# Substitutions in a nanobody against a lipoyl domain-containing protein

The target was a lipoyl domain-containing protein from Comamonadaceae.

Target sequence, possibly a single domain: MRRELLVPKLGLTMAEGTLVEWMVKPGDAFRADQSIFVIESEKAATEIPAEADGTLLEITAELGATLAVGTVIGFWDDGAAGAGATAGAPSPPTSAQPPAPA

Starting nanobody, numbered sequentially rather than by an antibody scheme: QVQLVESGGGLVQAGGTLKLSCAASGSIASFLGMAWYRQAPGKQRELVASITRRDYTLYADSVKGRFTISKDNAENTLYLRMNSLKPEDTAVYYCKALARVRGRLARYWGQGTQVTVSS

Backbone model:
Amino acid sequence: MRRELLVPKLGLTMAEGTLVEWMVKPGDAFRADQSIFVIESEKAATEIPAEADGTLLEITAELGATLAVGTVIGFWDDGAAGAGATAGAPSPPTSAQPPAPA
Amino acid sequence: QVQLVESGGGLVQAGGTLKLSCAASGSIASFLGMAWYRQAPGKQRELVASITRRDYTLYADSVKGRFTISKDNAENTLYLRMNSLKPEDTAVYYCKALARVRGRLARYWGQGTQVTVSS
Repeated sequence: MRRELLVPKLGLTMAEGTLVEWMVKPGDAFRADQSIFVIESEKAATEIPAEADGTLLEITAELGATLAVGTVIGFWDDGAAGAGATAGAPSPPTSAQPPAPA
Repeated sequence: QVQLVESGGGLVQAGGTLKLSCAASGSIASFLGMAWYRQAPGKQRELVASITRRDYTLYADSVKGRFTISKDNAENTLYLRMNSLKPEDTAVYYCKALARVRGRLARYWGQGTQVTVSS
């Protein structure tokens, strides 16, 4: 699935962060927990890990931009079908699984 | 303090080519990234292209396929090669650098170089 990449909330009082580095480029595959970009708040620069295996598709934010928490800074493909993220493995034809409610 | 000086602007006919340079007074290998911005009369400054210290590039949609950003760490110079120029590319072009100085982010801007594309 194509998913948005967002500026995360890194602390209780954080309203914005500065995009200071990309660790991957469009077309790169990455693994869950691999660092994909760096956000600097007033306190520190923090490497932001991928939440799942995926591929970076597009970058939409400028390096050095100060951006509100939740701003879209790119897009990535998690390889998940429909509501069925059937592991981060490359399994594009698996789109029939329903979402699992908590 | 880092100083950035742009050069290579000028008047060119539509379809033409220009190569902009941005000379830095310090080592650009340590910068987090560099970029070209432009500002046309009556418009806000906009990103044209950027390059990170890992050589990852990003281009505005309006210039993809026509412009190429590059840098030379040995010469401490950022470049923008502009092909197939259009009148709408007319603007002052600015060089920008992002660096970390004593643990804090620092942003440096050049003075700009005029590019004018006649129809």

Every structure and binding effect described here was predicted by computer, not measured.

## Mutant 1: L98I

L98I ranked far worse than the starting design. Leu98, in the binder's CDR3, had rested against target Leu63 and Gly64, and the mutant could not be placed reliably. Isoleucine is similarly hydrophobic but branches closer to the backbone, so shape probably mattered here.

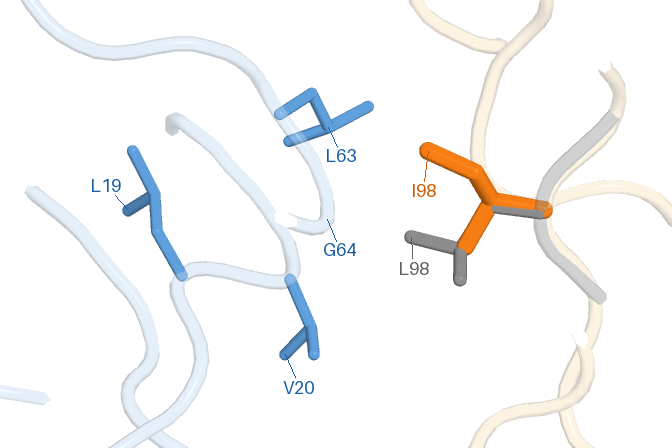
L98I overlaid on the earlier pose, with the old side chain gray, the new one orange, and target Leu19, Val20, Leu63 and Gly64 blue. Throughout, dashed lines are the polar contacts of just the one model drawn; a bond that most other predictions lack is treated as absent in the text.

## Mutant 2: L58F

Computed binding went down with L58F. In CDR2, Leu58 had made a hydrophobic contact with target Ile59. No dependable pose emerged with phenylalanine, whose rigid ring may have been too bulky for that spot.

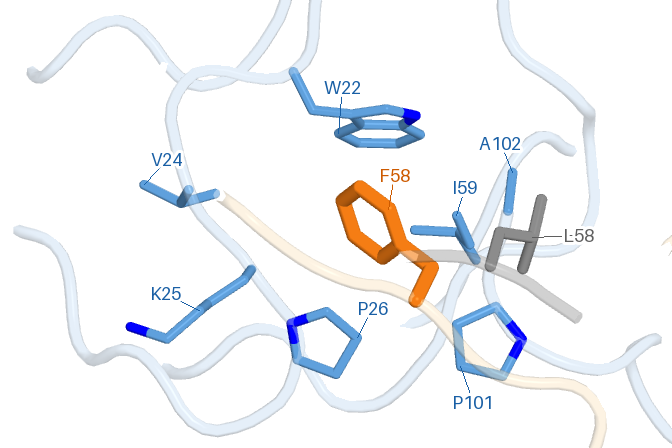
L58F with nearby target residues, including Trp22, Pro26 and Ile59.

## Mutant 3: R100L+R107E

R100L+R107E was predicted to be strongly deleterious. Binder Arg100 had formed a salt bridge with target Glu40, while binder Arg107 hydrogen-bonded to the backbone of target Gly64. Neither replacement could play the same role, and the pose became uncertain, but this mutant could not separate their effects.

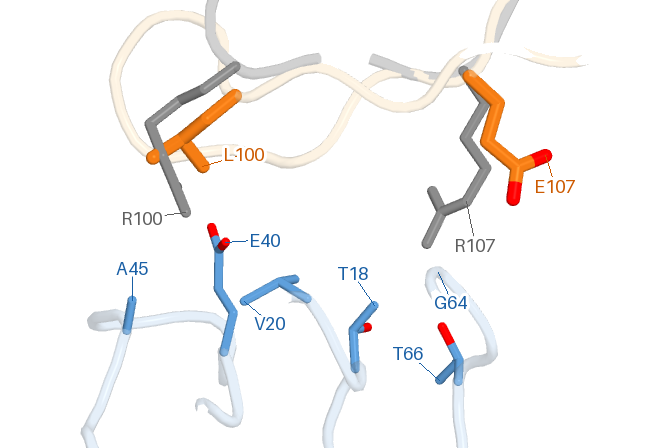
R100L+R107E overlaid on the earlier pose, near target Val20, Glu40 and Gly64.

## Mutant 4: R100V

R100V ranked far lower than the start and gave no trustworthy model of the complex. Short and uncharged, valine could not replace the salt bridge to target Glu40, which was the likely cost.

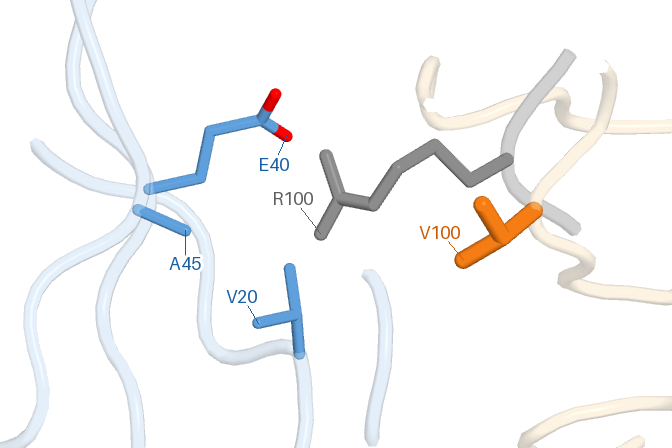
R100V beside target Val20, Glu40 and Ala45.

## Mutant 5: R100L

R100L alone also sent computed binding sharply down, leaving the pose unresolved. Leucine reaches farther than valine but still offers target Glu40 no positive charge. A large loss therefore did not require the R107E of mutant 3.

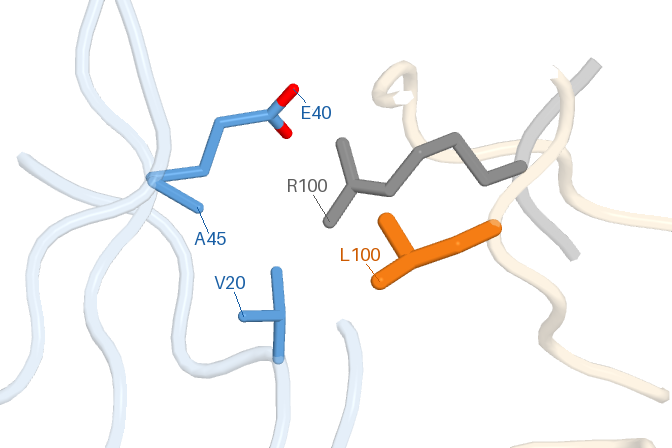
R100L beside target Val20, Glu40 and Ala45.

## Mutant 6: L98M

With L98M, the design ranked much worse. Flexible, unbranched methionine yielded no convincing arrangement to replace leucine's fit against target Leu63 and Gly64. Together with L98I, this suggested that hydrophobicity alone was insufficient at this position.

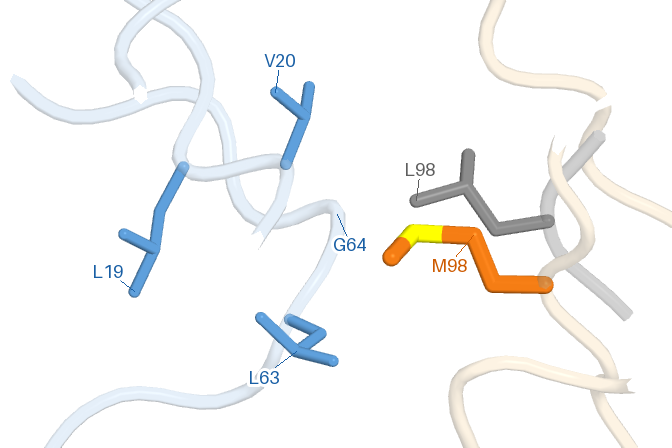
L98M among target Leu19, Val20, Leu63 and Gly64.

## Mutant 7: F31I+L105I

Computed binding fell steeply for F31I+L105I. Phe31 in CDR1 had no consistent contact with the target, whereas Leu105 in CDR3 lay against target Thr18, Val20 and Glu40. Disturbing that packing was a plausible cause, although the mutant had no reliable pose and both residues changed together.

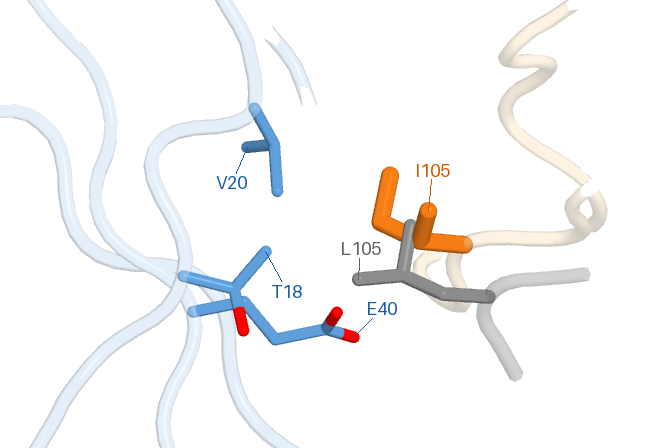
The L105I substitution near target Thr18, Val20 and Glu40.

## Mutant 8: R54I

R54I ranked lower, so the starting sequence remained the best design so far. Arg54 in CDR2 had only grazed target Glu21, Trp22 and Met23, yet the isoleucine mutant could not be positioned with confidence. A positive charge near Glu21 may have helped even without close contact.

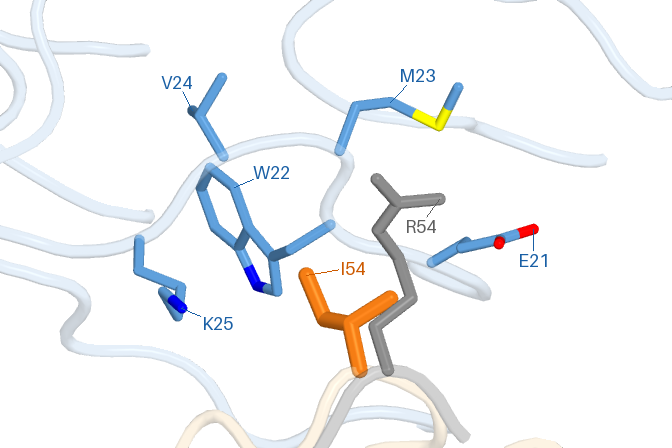
R54I alongside the target stretch from Glu21 to Lys25.

## Mutant 9: Y56S+T57Y

Y56S+T57Y ranked better and became the best design so far. In CDR2, Tyr56 had lain along target Trp22, Met23, Val24 and Lys25. The smaller Ser56 kept the Trp22 and Lys25 contacts and added a hydrogen bond to the Val24 backbone. Next door, Tyr57 packed against target Pro26, where Thr57 had made no lasting contact.

The binder also shifted: its Thr52, Arg54 and Leu58 gained contacts with target Leu63, Glu21 and Thr60, respectively, while its Leu105 left target Thr18 and Glu40. A short hydroxyl side chain suits a close approach to backbone, and aromatic rings stack well on proline, so either substitution or both could have helped.

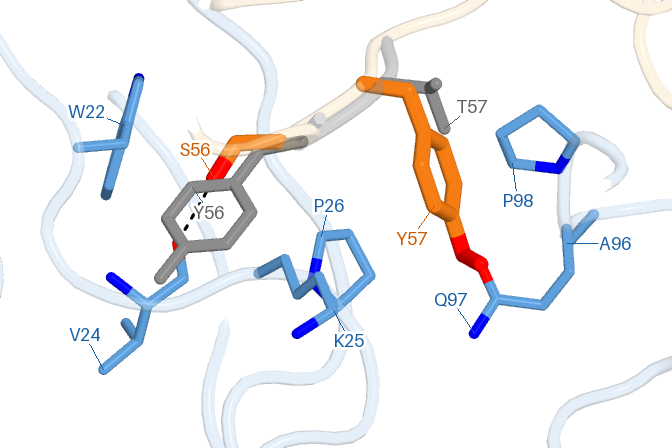
Y56S+T57Y with the old binder overlaid on the new pose, near target Trp22, Val24, Lys25 and Pro26.

## Mutant 10: R100L

On the Y56S+T57Y background, R100L was again predicted to be highly deleterious. The salt bridge from binder Arg100 to target Glu40 had survived the shift, and with leucine no credible pose was found. The remodelled CDR2 apparently could not compensate.

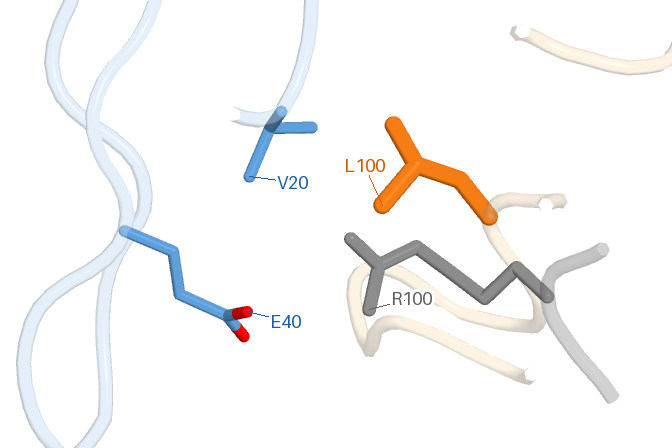
R100L next to target Val20 and Glu40.

## Mutant 11: I28T

Computed binding went up with I28T, which was carried forward alongside Y56S+T57Y. Neither isoleucine nor the more polar threonine touched the target consistently from this CDR1 position, so the contacts did not explain the gain.

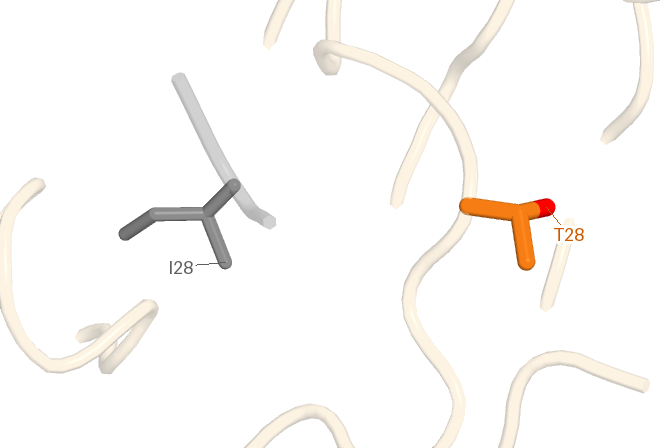
I28T with the old binder overlaid on the new pose and no target residue close enough to draw.

## Mutant 12: D55T+K96L

D55T+K96L ranked far below the best design so far. Binder Asp55 had only brushed target Lys25, but Lys96 in CDR3 had formed a salt bridge with target Glu62. The mutant's placement was uncertain. Losing that bridge seemed the likelier cause, though neither substitution was tested alone.

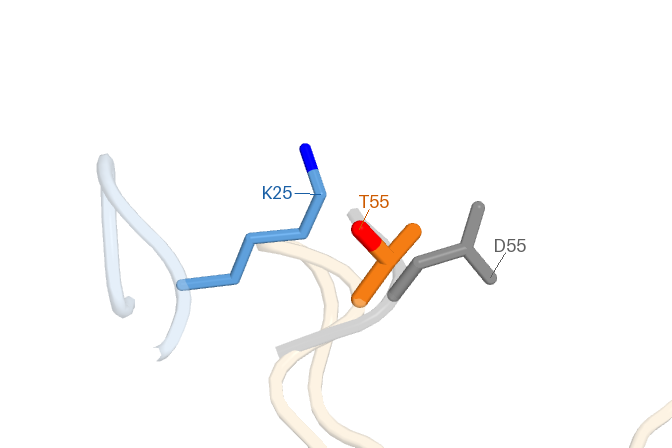
The D55T substitution overlaid on the earlier pose, near target Lys25.

## Mutant 13: S56G+Y57T

A large drop in computed binding followed S56G+Y57T. Binder Gly56 lacked serine's hydrogen bond to target Val24 and its packing against Trp22 and Lys25, while binder Thr57 merely skimmed target Pro26 and Ile59. Binder Arg54 also stopped packing against target Glu21, although binder Leu105 gained a contact with target Val20. Trimming both side chains probably loosened the hold of CDR2.

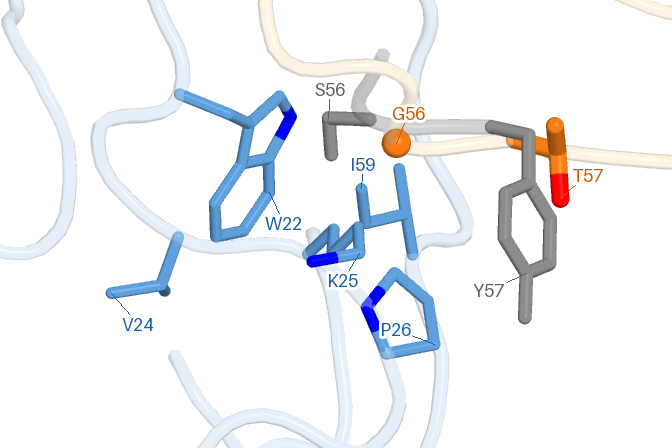
S56G+Y57T with target Trp22, Val24, Lys25, Pro26 and Ile59.

## Mutant 14: F31I

F31I ranked higher and joined I28T+Y56S+T57Y in the best design so far. Neither side chain at binder position 31 engaged the target steadily. Elsewhere, binder Ser70 gained a contact with target Ala102, and binder Arg53 lost its salt bridge to target Glu21. These changes offered no clear explanation, so the effect may have been indirect. The result also pointed toward L105I as the problem in mutant 7, though the backgrounds differed.

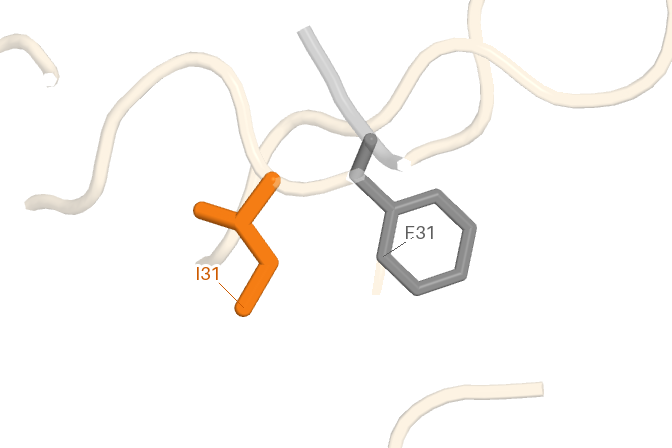
F31I, with no target residue near enough to be shown.

## Mutant 15: R54Q+L58N

R54Q+L58N ranked much worse. Binder Arg54 had by now been packing against target Glu21 and Met23 and forming a salt bridge with Glu21, whereas neutral glutamine made only glancing contacts. Binder Leu58 had covered target Ile59, Thr60 and Ala61, of which asparagine kept only Ile59.

The pose moved as well, separating binder Ile51 from target Pro101 and binder Tyr57 from target Ala100 and Pro101. Lost charge pairing and reduced hydrophobic contact could both have contributed.

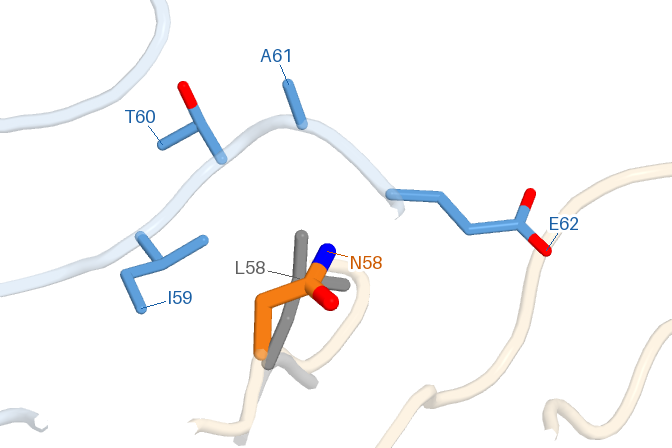
The L58N substitution beside target Ile59, Thr60, Ala61 and Glu62.

## Mutant 16: R107K

R107K was predicted to be about neutral and was not kept. Binder Lys107 only just reached target Gly64, without arginine's hydrogen bond to its backbone, while the salt bridge between binder Arg53 and target Glu21 returned. Either the hydrogen bond mattered little while the charge remained, or the regained bridge offset its loss.

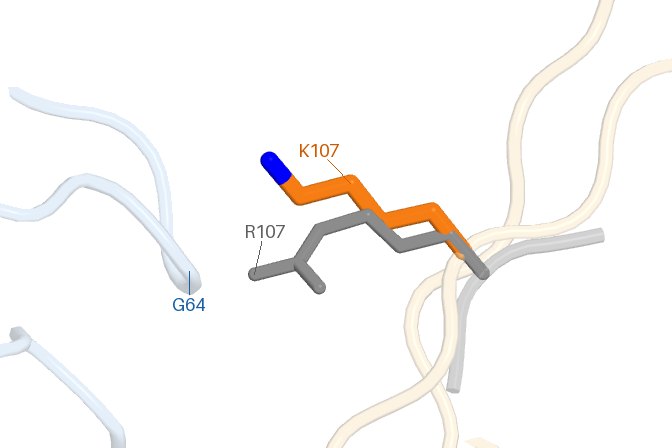
R107K near target Gly64.

## Mutant 17: Y57T

Reverting one residue with Y57T drove computed binding far down. Binder Tyr57 had contacted target Pro26, Ala100 and Pro101, but threonine hardly reached target Pro26 and Ile59. Binder Ile51, Arg54 and Ser70 also lost their packing against target Pro101, Glu21 and Ala102, respectively. Because Ser56 stayed in place, this isolated the tyrosine's importance, probably as a broad surface joining Pro26 to the target's C-terminal tail.

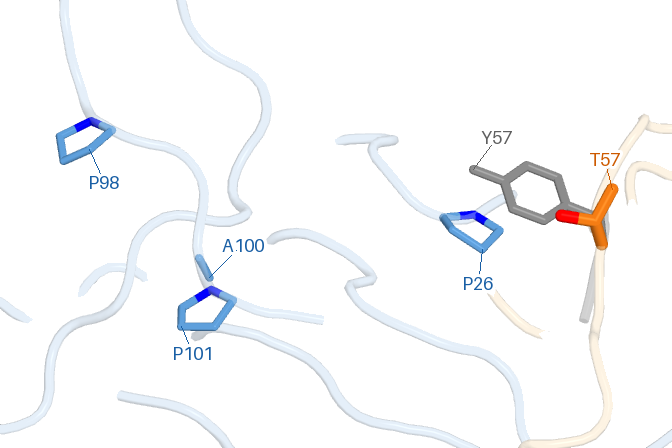
Y57T among target Pro26, Pro98, Ala100 and Pro101.

## Mutant 18: L58W+K96H

The pair L58W+K96H ranked far lower, with no well-defined complex. Tryptophan may have crowded the place where leucine met target Ile59, Thr60 and Ala61. Histidine, shorter than lysine and mostly uncharged, was unlikely to preserve the salt bridge to target Glu62. Their shares of the loss remained unknown.

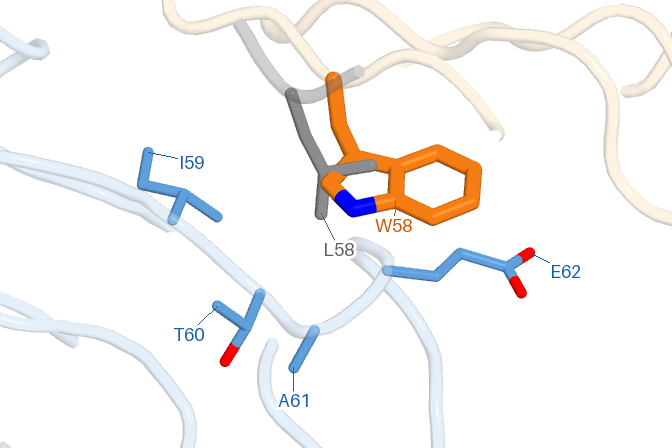
The L58W substitution beside target Ile59, Thr60, Ala61 and Glu62.

## Mutant 19: L58D

L58D was predicted to be severely deleterious, and its binding mode could not be settled. Aspartate probably gave up leucine's nonpolar packing against target Ile59, Thr60 and Ala61, while bringing negative charge near target Glu58 and Glu62.

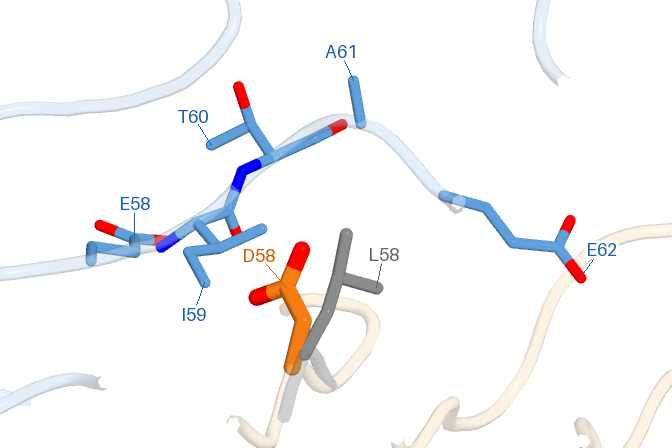
L58D overlaid on the earlier pose, along the target stretch from Glu58 to Glu62.

## The best design and what this target wants

The best design overall was mutant 14, carrying I28T+F31I+Y56S+T57Y. It ranked far better than the start, and its interface was predicted with confidence.

Its sequence: QVQLVESGGGLVQAGGTLKLSCAASGSTASILGMAWYRQAPGKQRELVASITRRDSYLYADSVKGRFTISKDNAENTLYLRMNSLKPEDTAVYYCKALARVRGRLARYWGQGTQVTVSS

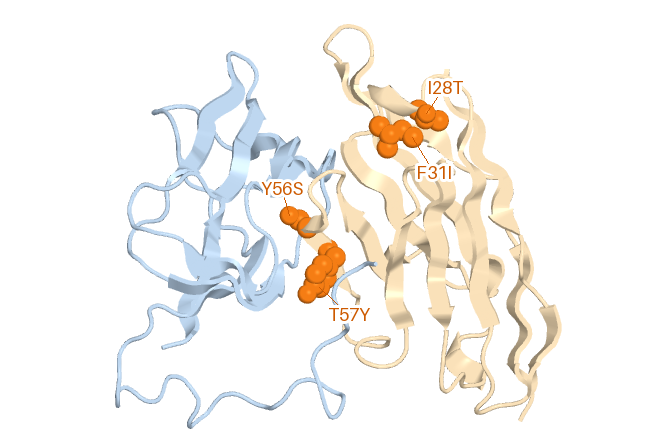
The whole final complex, with the target pale blue, the binder pale orange and the side chains changed by I28T+F31I+Y56S+T57Y as orange spheres.

The predictions favored positive binder residues facing the target's glutamates. The evidence was strongest for Arg100 opposite target Glu40, followed by Arg54 opposite target Glu21. Lys96 paired with target Glu62 but was changed only in double mutants. In the framework, Tyr37 and Leu47 also met Glu62, and Lys64 paired with target Glu58, though none of these was varied. At binder position 107, lysine did about as well as arginine.

For packing, the predictions favored an aromatic Tyr57 against target Pro26 and the proline-rich tail. Beside it, the binder's small Ser56 hydrogen-bonded to the backbone of target Val24, although its contribution was never isolated. Leucine was preferred at binder position 58, against target Ile59 to Ala61, and at 98, against target Leu63 and Gly64. Away from the interface, Thr28 and Ile31 in CDR1 were favored for unclear reasons.

By these predictions, the changes to avoid were neutralizing the salt-bridging residues, shrinking Tyr57 to threonine, putting a bulky or acidic residue at binder position 58, and exchanging Leu98 even for isoleucine or methionine.